User: The target is a virulence factor domain-containing protein from Chloroflexota. Its site spans helices and strands, mixing greasy side chains with hydroxyls and charges of both signs. How does a binder cover such a surface while making up for the water its polar groups lose?

Target sequence: MAKYRIMYWKHIPQSFTVEGDGRKVKKELSQKIQNKIDAYAMAIGATSTSDYAKEYKRGDWIERDGSPEEVADALLAELEVEFAKIEIPKRDKEAV

Starting minibinder: SKRKKIKKIAKFLEKLFIKSIGKKMSKKQIKIVKSKLNEVRKYVEKNKKDNELHRYAGATWFSFNMGDQEEAIDAGLKFLKRYQ

Advisor: It has to match shape and polarity together, which we can examine by comparing each variant with the running best. Every structure and outcome here is computed rather than measured.

User: The first step mutates binder His54 to Asn. The histidine touches target Ser48, Thr49 and Tyr52, hydrogen-bonding to Thr49's side chain and backbone. How would this fare against the start?

Advisor: Likely far worse, so histidine stays. No reliable binding pose emerges. Asparagine may be too short to supply both the hydrogen bonds and the ring's packing.

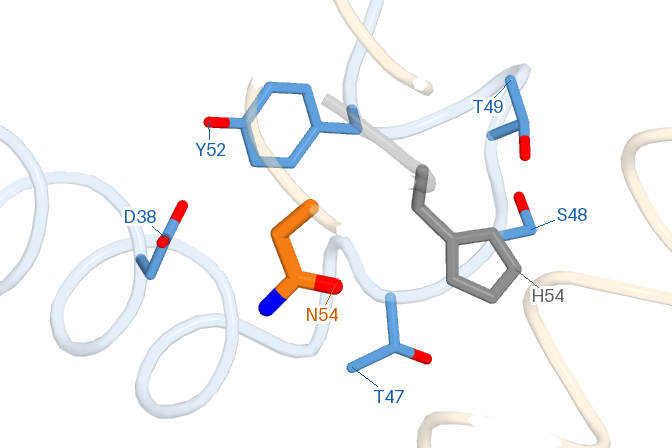
Binder His54 to Asn, with the old side chain gray, the new one orange, and target residues, including Ser48, Thr49 and Tyr52, blue. Dashes in these pictures mark polar contacts in a single prediction; the description keeps to bonds found in a majority of the models.

User: Binder Ala59 rests against target Tyr56. Would Ala59 to Leu be a gain or a loss?

Advisor: A large predicted gain, and it joins the running best. Leucine reaches target Met7 as well as Tyr56, probably burying hydrophobic surface that alanine leaves open. Elsewhere, binder Asp74 gains a salt bridge to target Lys26.

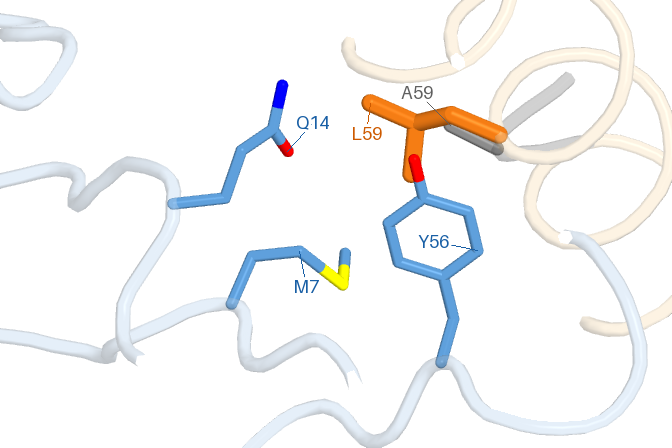
Binder Ala59 to Leu beside target Met7, Gln14 and Tyr56.

User: Binder Ala57 touches target Thr49. How does binding shift, if at all, with Ala57 to Thr?

Advisor: Predicted binding shifts sharply downward, and the mutation is dropped. Threonine touches the same residue, so contacts don't explain it. Its branched beta carbon may suit the helix poorly.

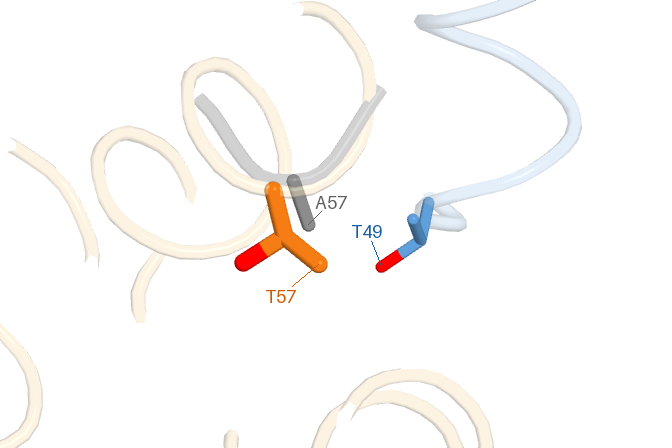
Binder Ala57 to Thr beside target Thr49.

User: Where does binder His54 to Phe with Trp61 to Asn land? The histidine hydrogen-bonds to target Thr49, while the tryptophan has no lasting contact.

Advisor: Far below the running best in the predictions, without a dependable pose. Phenylalanine offers a ring but cannot make histidine's hydrogen bonds. That may matter, though either mutation could be responsible.

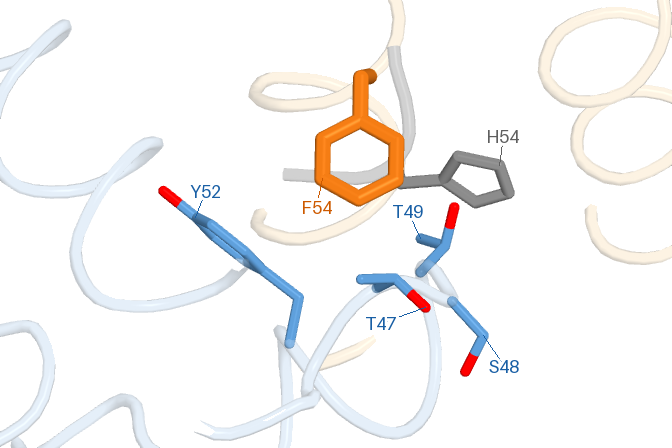
Binder His54 to Phe near target Ser48, Thr49 and Tyr52.

User: Binder Glu45 hydrogen-bonds to target Thr49 and Ser50, while binder Glu71 touches target Met7 and pairs with Lys26. How would Glu45 to Met plus Glu71 to Asp fare?

Advisor: Likely much worse, with no trustworthy pose, so neither is kept. Methionine cannot replace a carboxylate's hydrogen bonds, and aspartate has less reach. This step doesn't separate those possible causes.

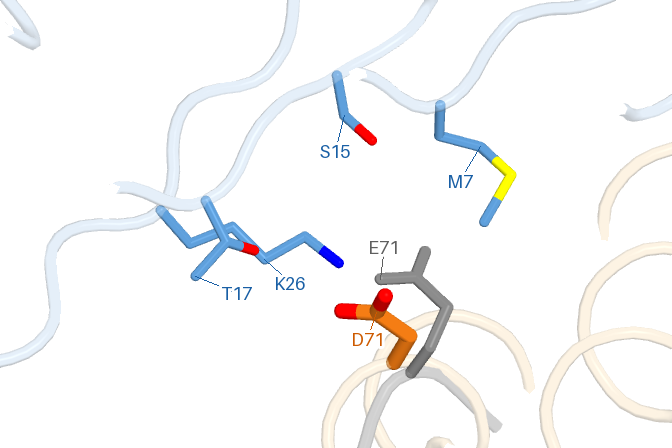
Binder Glu71 to Asp, laid onto the earlier design's pose, near target Met7 and Lys26.

User: The binder's own Tyr56 leans on target Glu28 and hydrogen-bonds to it. Is Tyr56 to Leu a gain or a loss?

Advisor: A large computed loss, so tyrosine remains. Leucine makes no persistent contact, and binder His54 loses its bond to the backbone of target Thr49. The tyrosine's reach and hydroxyl may help seat the whole helix.

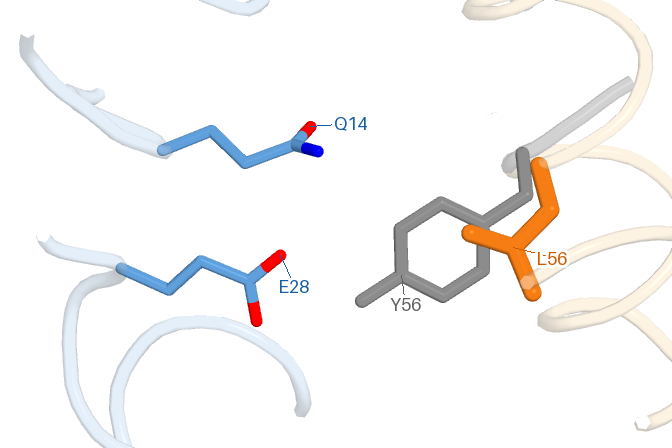
Binder Tyr56 to Leu near target Gln14 and Glu28.

User: What shift comes with Ala57 to Leu, at the binder position touching target Thr49?

Advisor: Predicted binding shifts upward, making this the running best. Leucine still contacts only Thr49, perhaps covering it more fully. Unlike threonine, it branches farther from the backbone, which helices generally accommodate well.

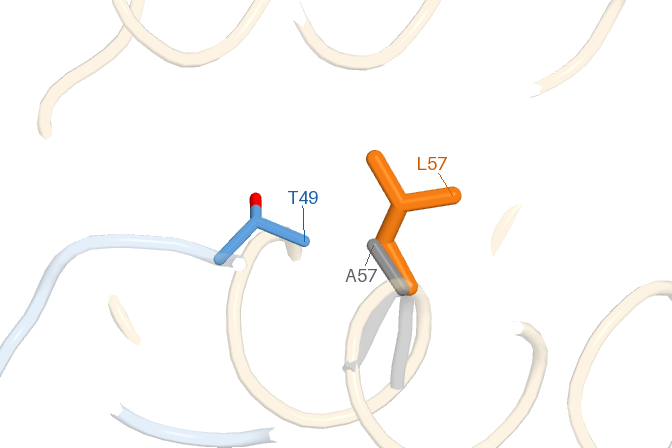
Binder Ala57 to Leu beside target Thr49.

User: Binder Asn51 now lies against target Asp38 and Met42. Where does Asn51 to Asp land?

Advisor: Far below the running best, as modelled. Aspartate keeps both neighbours and adds target Thr47, but it brings a negative charge beside Asp38. Repulsion probably outweighs the added contact.

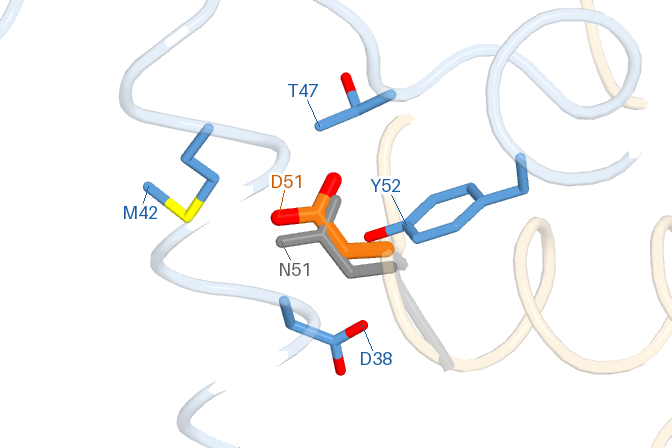
Binder Asn51 to Asp near target Asp38, Met42 and Thr47.

User: Binder Gly58 only grazes target Thr49, Ala53 and Tyr56. Were the binder to carry Gly58 to Met, how would it fare?

Advisor: Likely far worse, and glycine stays. The variant finds no convincing pose. The helix probably passes too close to the target here to admit a long side chain.

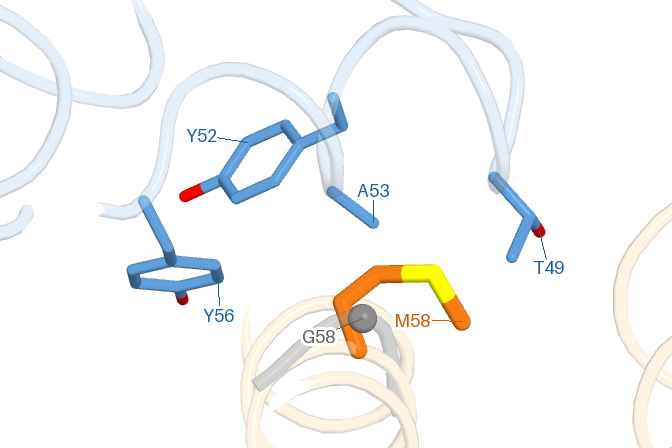
Binder Gly58 to Met among target Thr49, Tyr52, Ala53 and Tyr56.

User: Binder Arg55 forms a salt bridge with target Asp38, hydrogen-bonds to Gln34 and touches Gln14, Ile37 and Tyr52. Its backbone also bonds to target Tyr56. Would Arg55 to Val be a gain or a loss?

Advisor: A heavy predicted loss, with no reliable pose, so arginine is retained. Valine is short and uncharged, and presumably cannot span those neighbours or satisfy the polar ones.

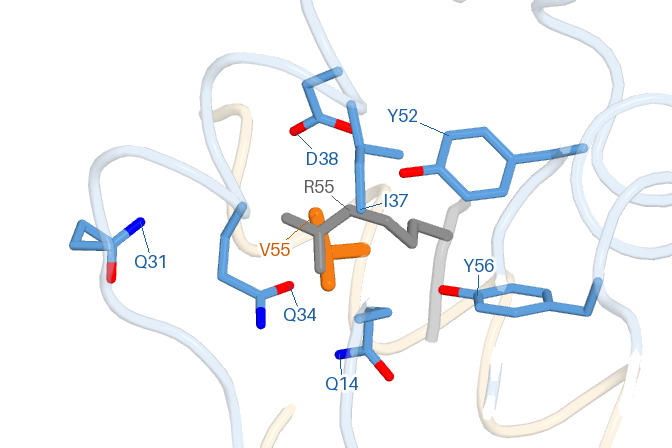
Binder Arg55 to Val near target Gln34, Ile37, Asp38 and Tyr52.

User: How does binding shift with binder Gly58 to Arg, where glycine just brushes target Thr49, Ala53 and Tyr56?

Advisor: It shifts steeply downward in the predictions, leaving the running best unchanged and yielding no credible pose. A charged side chain fares like a greasy one, which suggests that size is the obstacle.

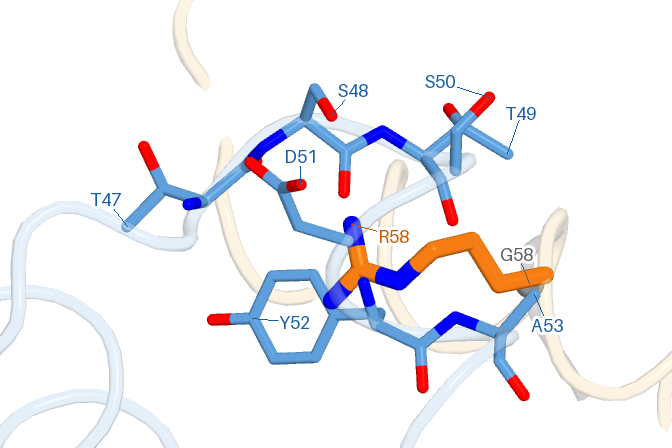
Binder Gly58 to Arg, laid onto the earlier design's pose, near target Thr49, Tyr52 and Ala53.

User: Where does binder Asn51 to Lys land, given the asparagine's contacts with target Asp38 and Met42?

Advisor: Below the running best, though the computed drop is smaller than with aspartate. Lysine keeps those contacts and adds target Thr47, yet forms no salt bridge with Asp38. A compact, neutral side chain seems to fit better than either charge.

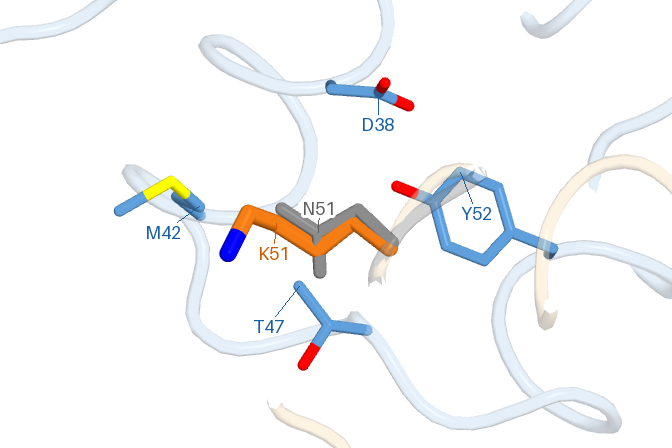
Binder Asn51 to Lys near target Asp38, Met42 and Thr47.

User: Binder Glu70 forms a salt bridge with target Lys24, and binder Lys78 with target Glu28. How would Glu70 to Arg together with Lys78 to Glu fare?

Advisor: Likely far worse, so both are discarded. Binder Arg70 puts a positive charge beside target Lys24, and binder Glu78 has no stable partner. Mismatched charges are the probable cause, though each mutation's share is unknown.

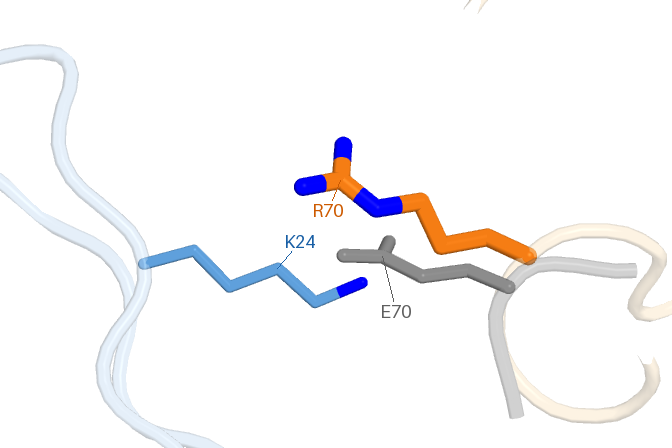
Binder Glu70 to Arg beside target Lys24.

User: Binder Trp61 has no consistent contact, while binder Phe62 lies against target Met7, Tyr56 and Lys57. Is Trp61 to Ile with Phe62 to Ala a gain or a loss?

Advisor: A predicted gain, and both enter the running best. Binder Ile61 skims target Thr49, and binder Ala62 sits against target Ala53 and Tyr56. Binder Met66 now reaches target Met7 and Tyr56, and binder Leu59 adds target Gln14. Removing bulk may let neighbours settle closer, but neither mutation can be credited alone.

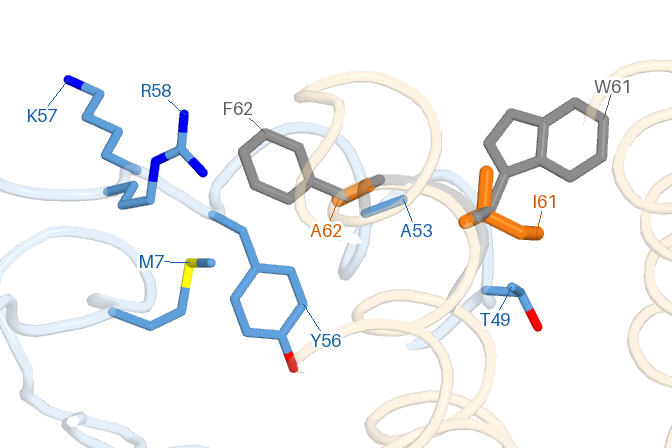
Binder Trp61 to Ile and Phe62 to Ala near target Met7, Thr49, Ala53 and Tyr56.

User: Binder Glu71 touches target Met7, hydrogen-bonds to Ser15 and pairs with Lys26. Does Glu71 to Ala shift binding?

Advisor: Predicted binding hardly shifts, so the running best keeps glutamate. Alanine only brushes target Met7, but binder Glu70 and Asp74 take up salt bridges with target Lys26, which may compensate.

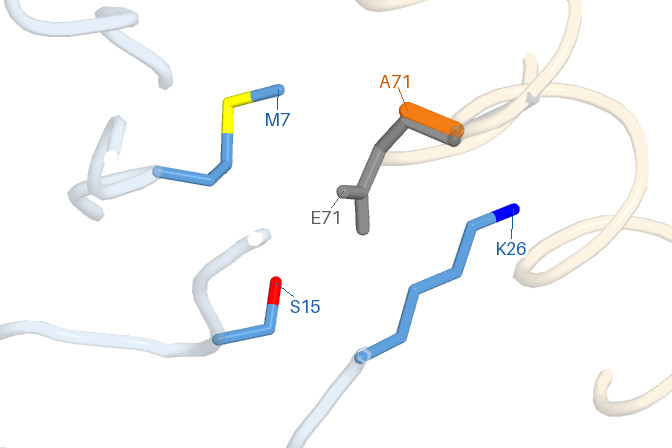
Binder Glu71 to Ala near target Met7, Ser15 and Lys26.

User: Binder His54 and Leu57 both touch target Thr49, with the histidine also hydrogen-bonding to it and contacting Ser48 and Tyr52. Where does His54 to Thr plus Leu57 to Ile land?

Advisor: Far below the running best, by prediction. Threonine touches target Thr49 and Tyr52 without the hydrogen bonds, isoleucine loses steady contact, and binder Glu45 gives up its bonds to target Ser50. Both lost polar contacts and beta-branching within the helix could contribute.

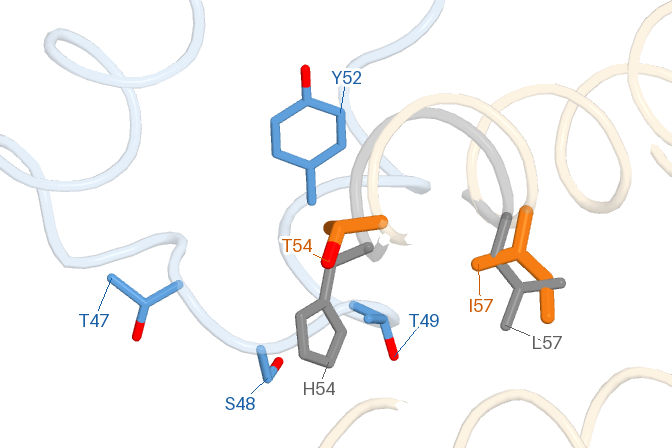
Binder His54 to Thr and Leu57 to Ile near target Ser48, Thr49 and Tyr52.

User: Binder Gly58 skims target Thr49, Ala53 and Tyr56, while binder Leu59 contacts target Met7, Gln14 and Tyr56. How would Gly58 to Ser with Leu59 to Phe fare?

Advisor: Likely much worse, and neither carries forward. Serine bonds to the backbone of target Thr49 and presses on Tyr52 and Ala53, while phenylalanine keeps leucine's partners. Binder Glu45, Asn51 and His54 each lose an interaction, so added bulk at either position may displace the binder.

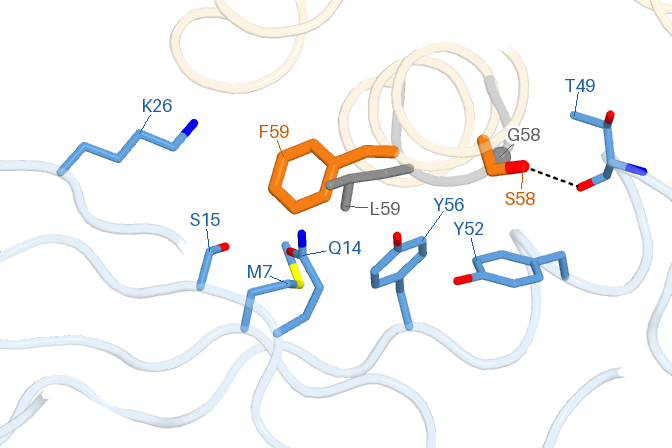
Binder Gly58 to Ser and Leu59 to Phe near target Met7, Thr49, Tyr52 and Tyr56.

User: Would binder Leu59 to Met alone be a gain or a loss, where leucine meets target Met7, Gln14 and Tyr56?

Advisor: Neither one, as computed, so leucine stays. Methionine touches the same residues, suggesting that a flexible hydrophobic chain of similar size serves equally well.

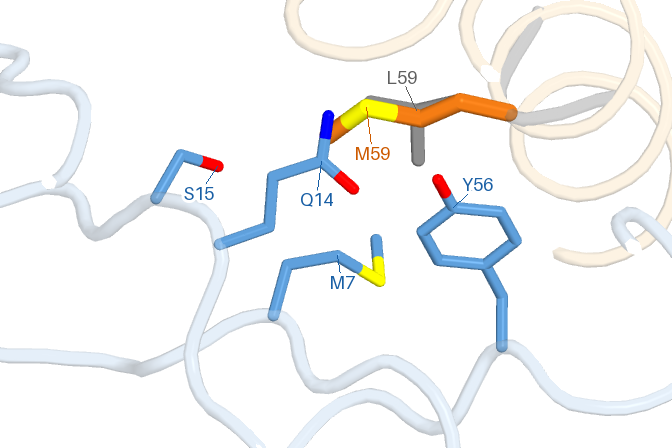
Binder Leu59 to Met beside target Met7, Gln14 and Tyr56.

User: Binder Arg55 still pairs with target Asp38, hydrogen-bonds to Gln34 and lies along Ile37 and Tyr52. How does binding shift with Arg55 to Ile?

Advisor: Modelled binding shifts far downward, and arginine stays. Isoleucine retains much of the packing and the backbone bond to target Tyr56, but loses the salt bridge and the Gln34 hydrogen bond. As with valine, the missing charged tip probably matters, and beta-branching may add to the cost.

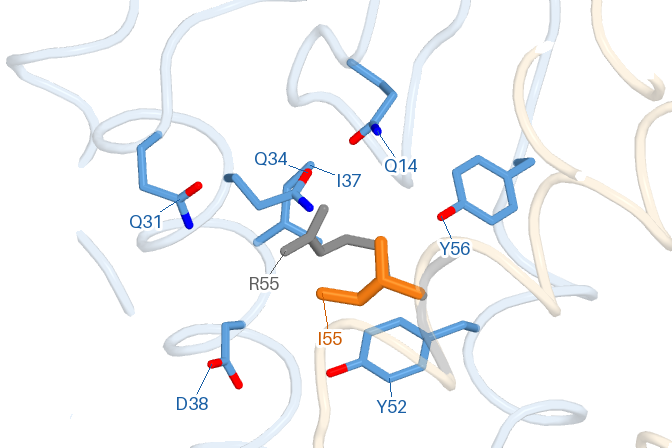
Binder Arg55 to Ile near target Gln34, Asp38, Tyr52 and Tyr56.

User: Which design is best overall?

Advisor: The one carrying Ala57 to Leu, Ala59 to Leu, Trp61 to Ile and Phe62 to Ala. It is predicted to bind far better than the start, with a confidently modelled interface.

Its sequence: SKRKKIKKIAKFLEKLFIKSIGKKMSKKQIKIVKSKLNEVRKYVEKNKKDNELHRYLGLTIASFNMGDQEEAIDAGLKFLKRYQ

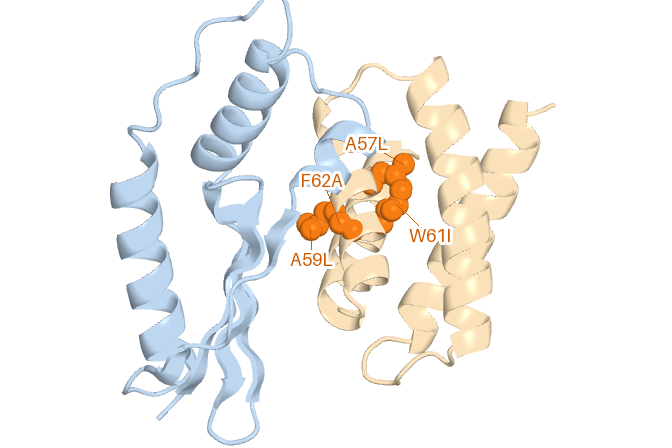
The whole final complex, with the target pale blue, the binder pale orange and side chains that differ from the start as orange spheres.

User: What does this target want from a binder?

Advisor: The predictions favor an interface centred on the binder's third helix, with polar anchors: His54 against target Thr49, Arg55 against target Gln34 and Asp38, and the binder's Tyr56 against target Glu28. Neutral Asn51 is preferred beside target Asp38.

Around these, they favor moderate hydrophobic side chains on the binder: leucine at 57, and leucine or methionine at 59, facing target Met7 and Tyr56. Binder position 58 does best as glycine, and Ile61 with Ala62 is favored as a pair.

At the edges, they support keeping binder Glu45 near target Thr49 and Ser50, and complementary charges opposite target Lys24 and Glu28, although that evidence comes from paired mutations. Binder Glu71 can become alanine at little predicted cost. The changes to avoid are bulk at 58, beta-branched residues at 55 or 57, like charges facing each other, and replacements that strip the polar anchors of their hydrogen bonds.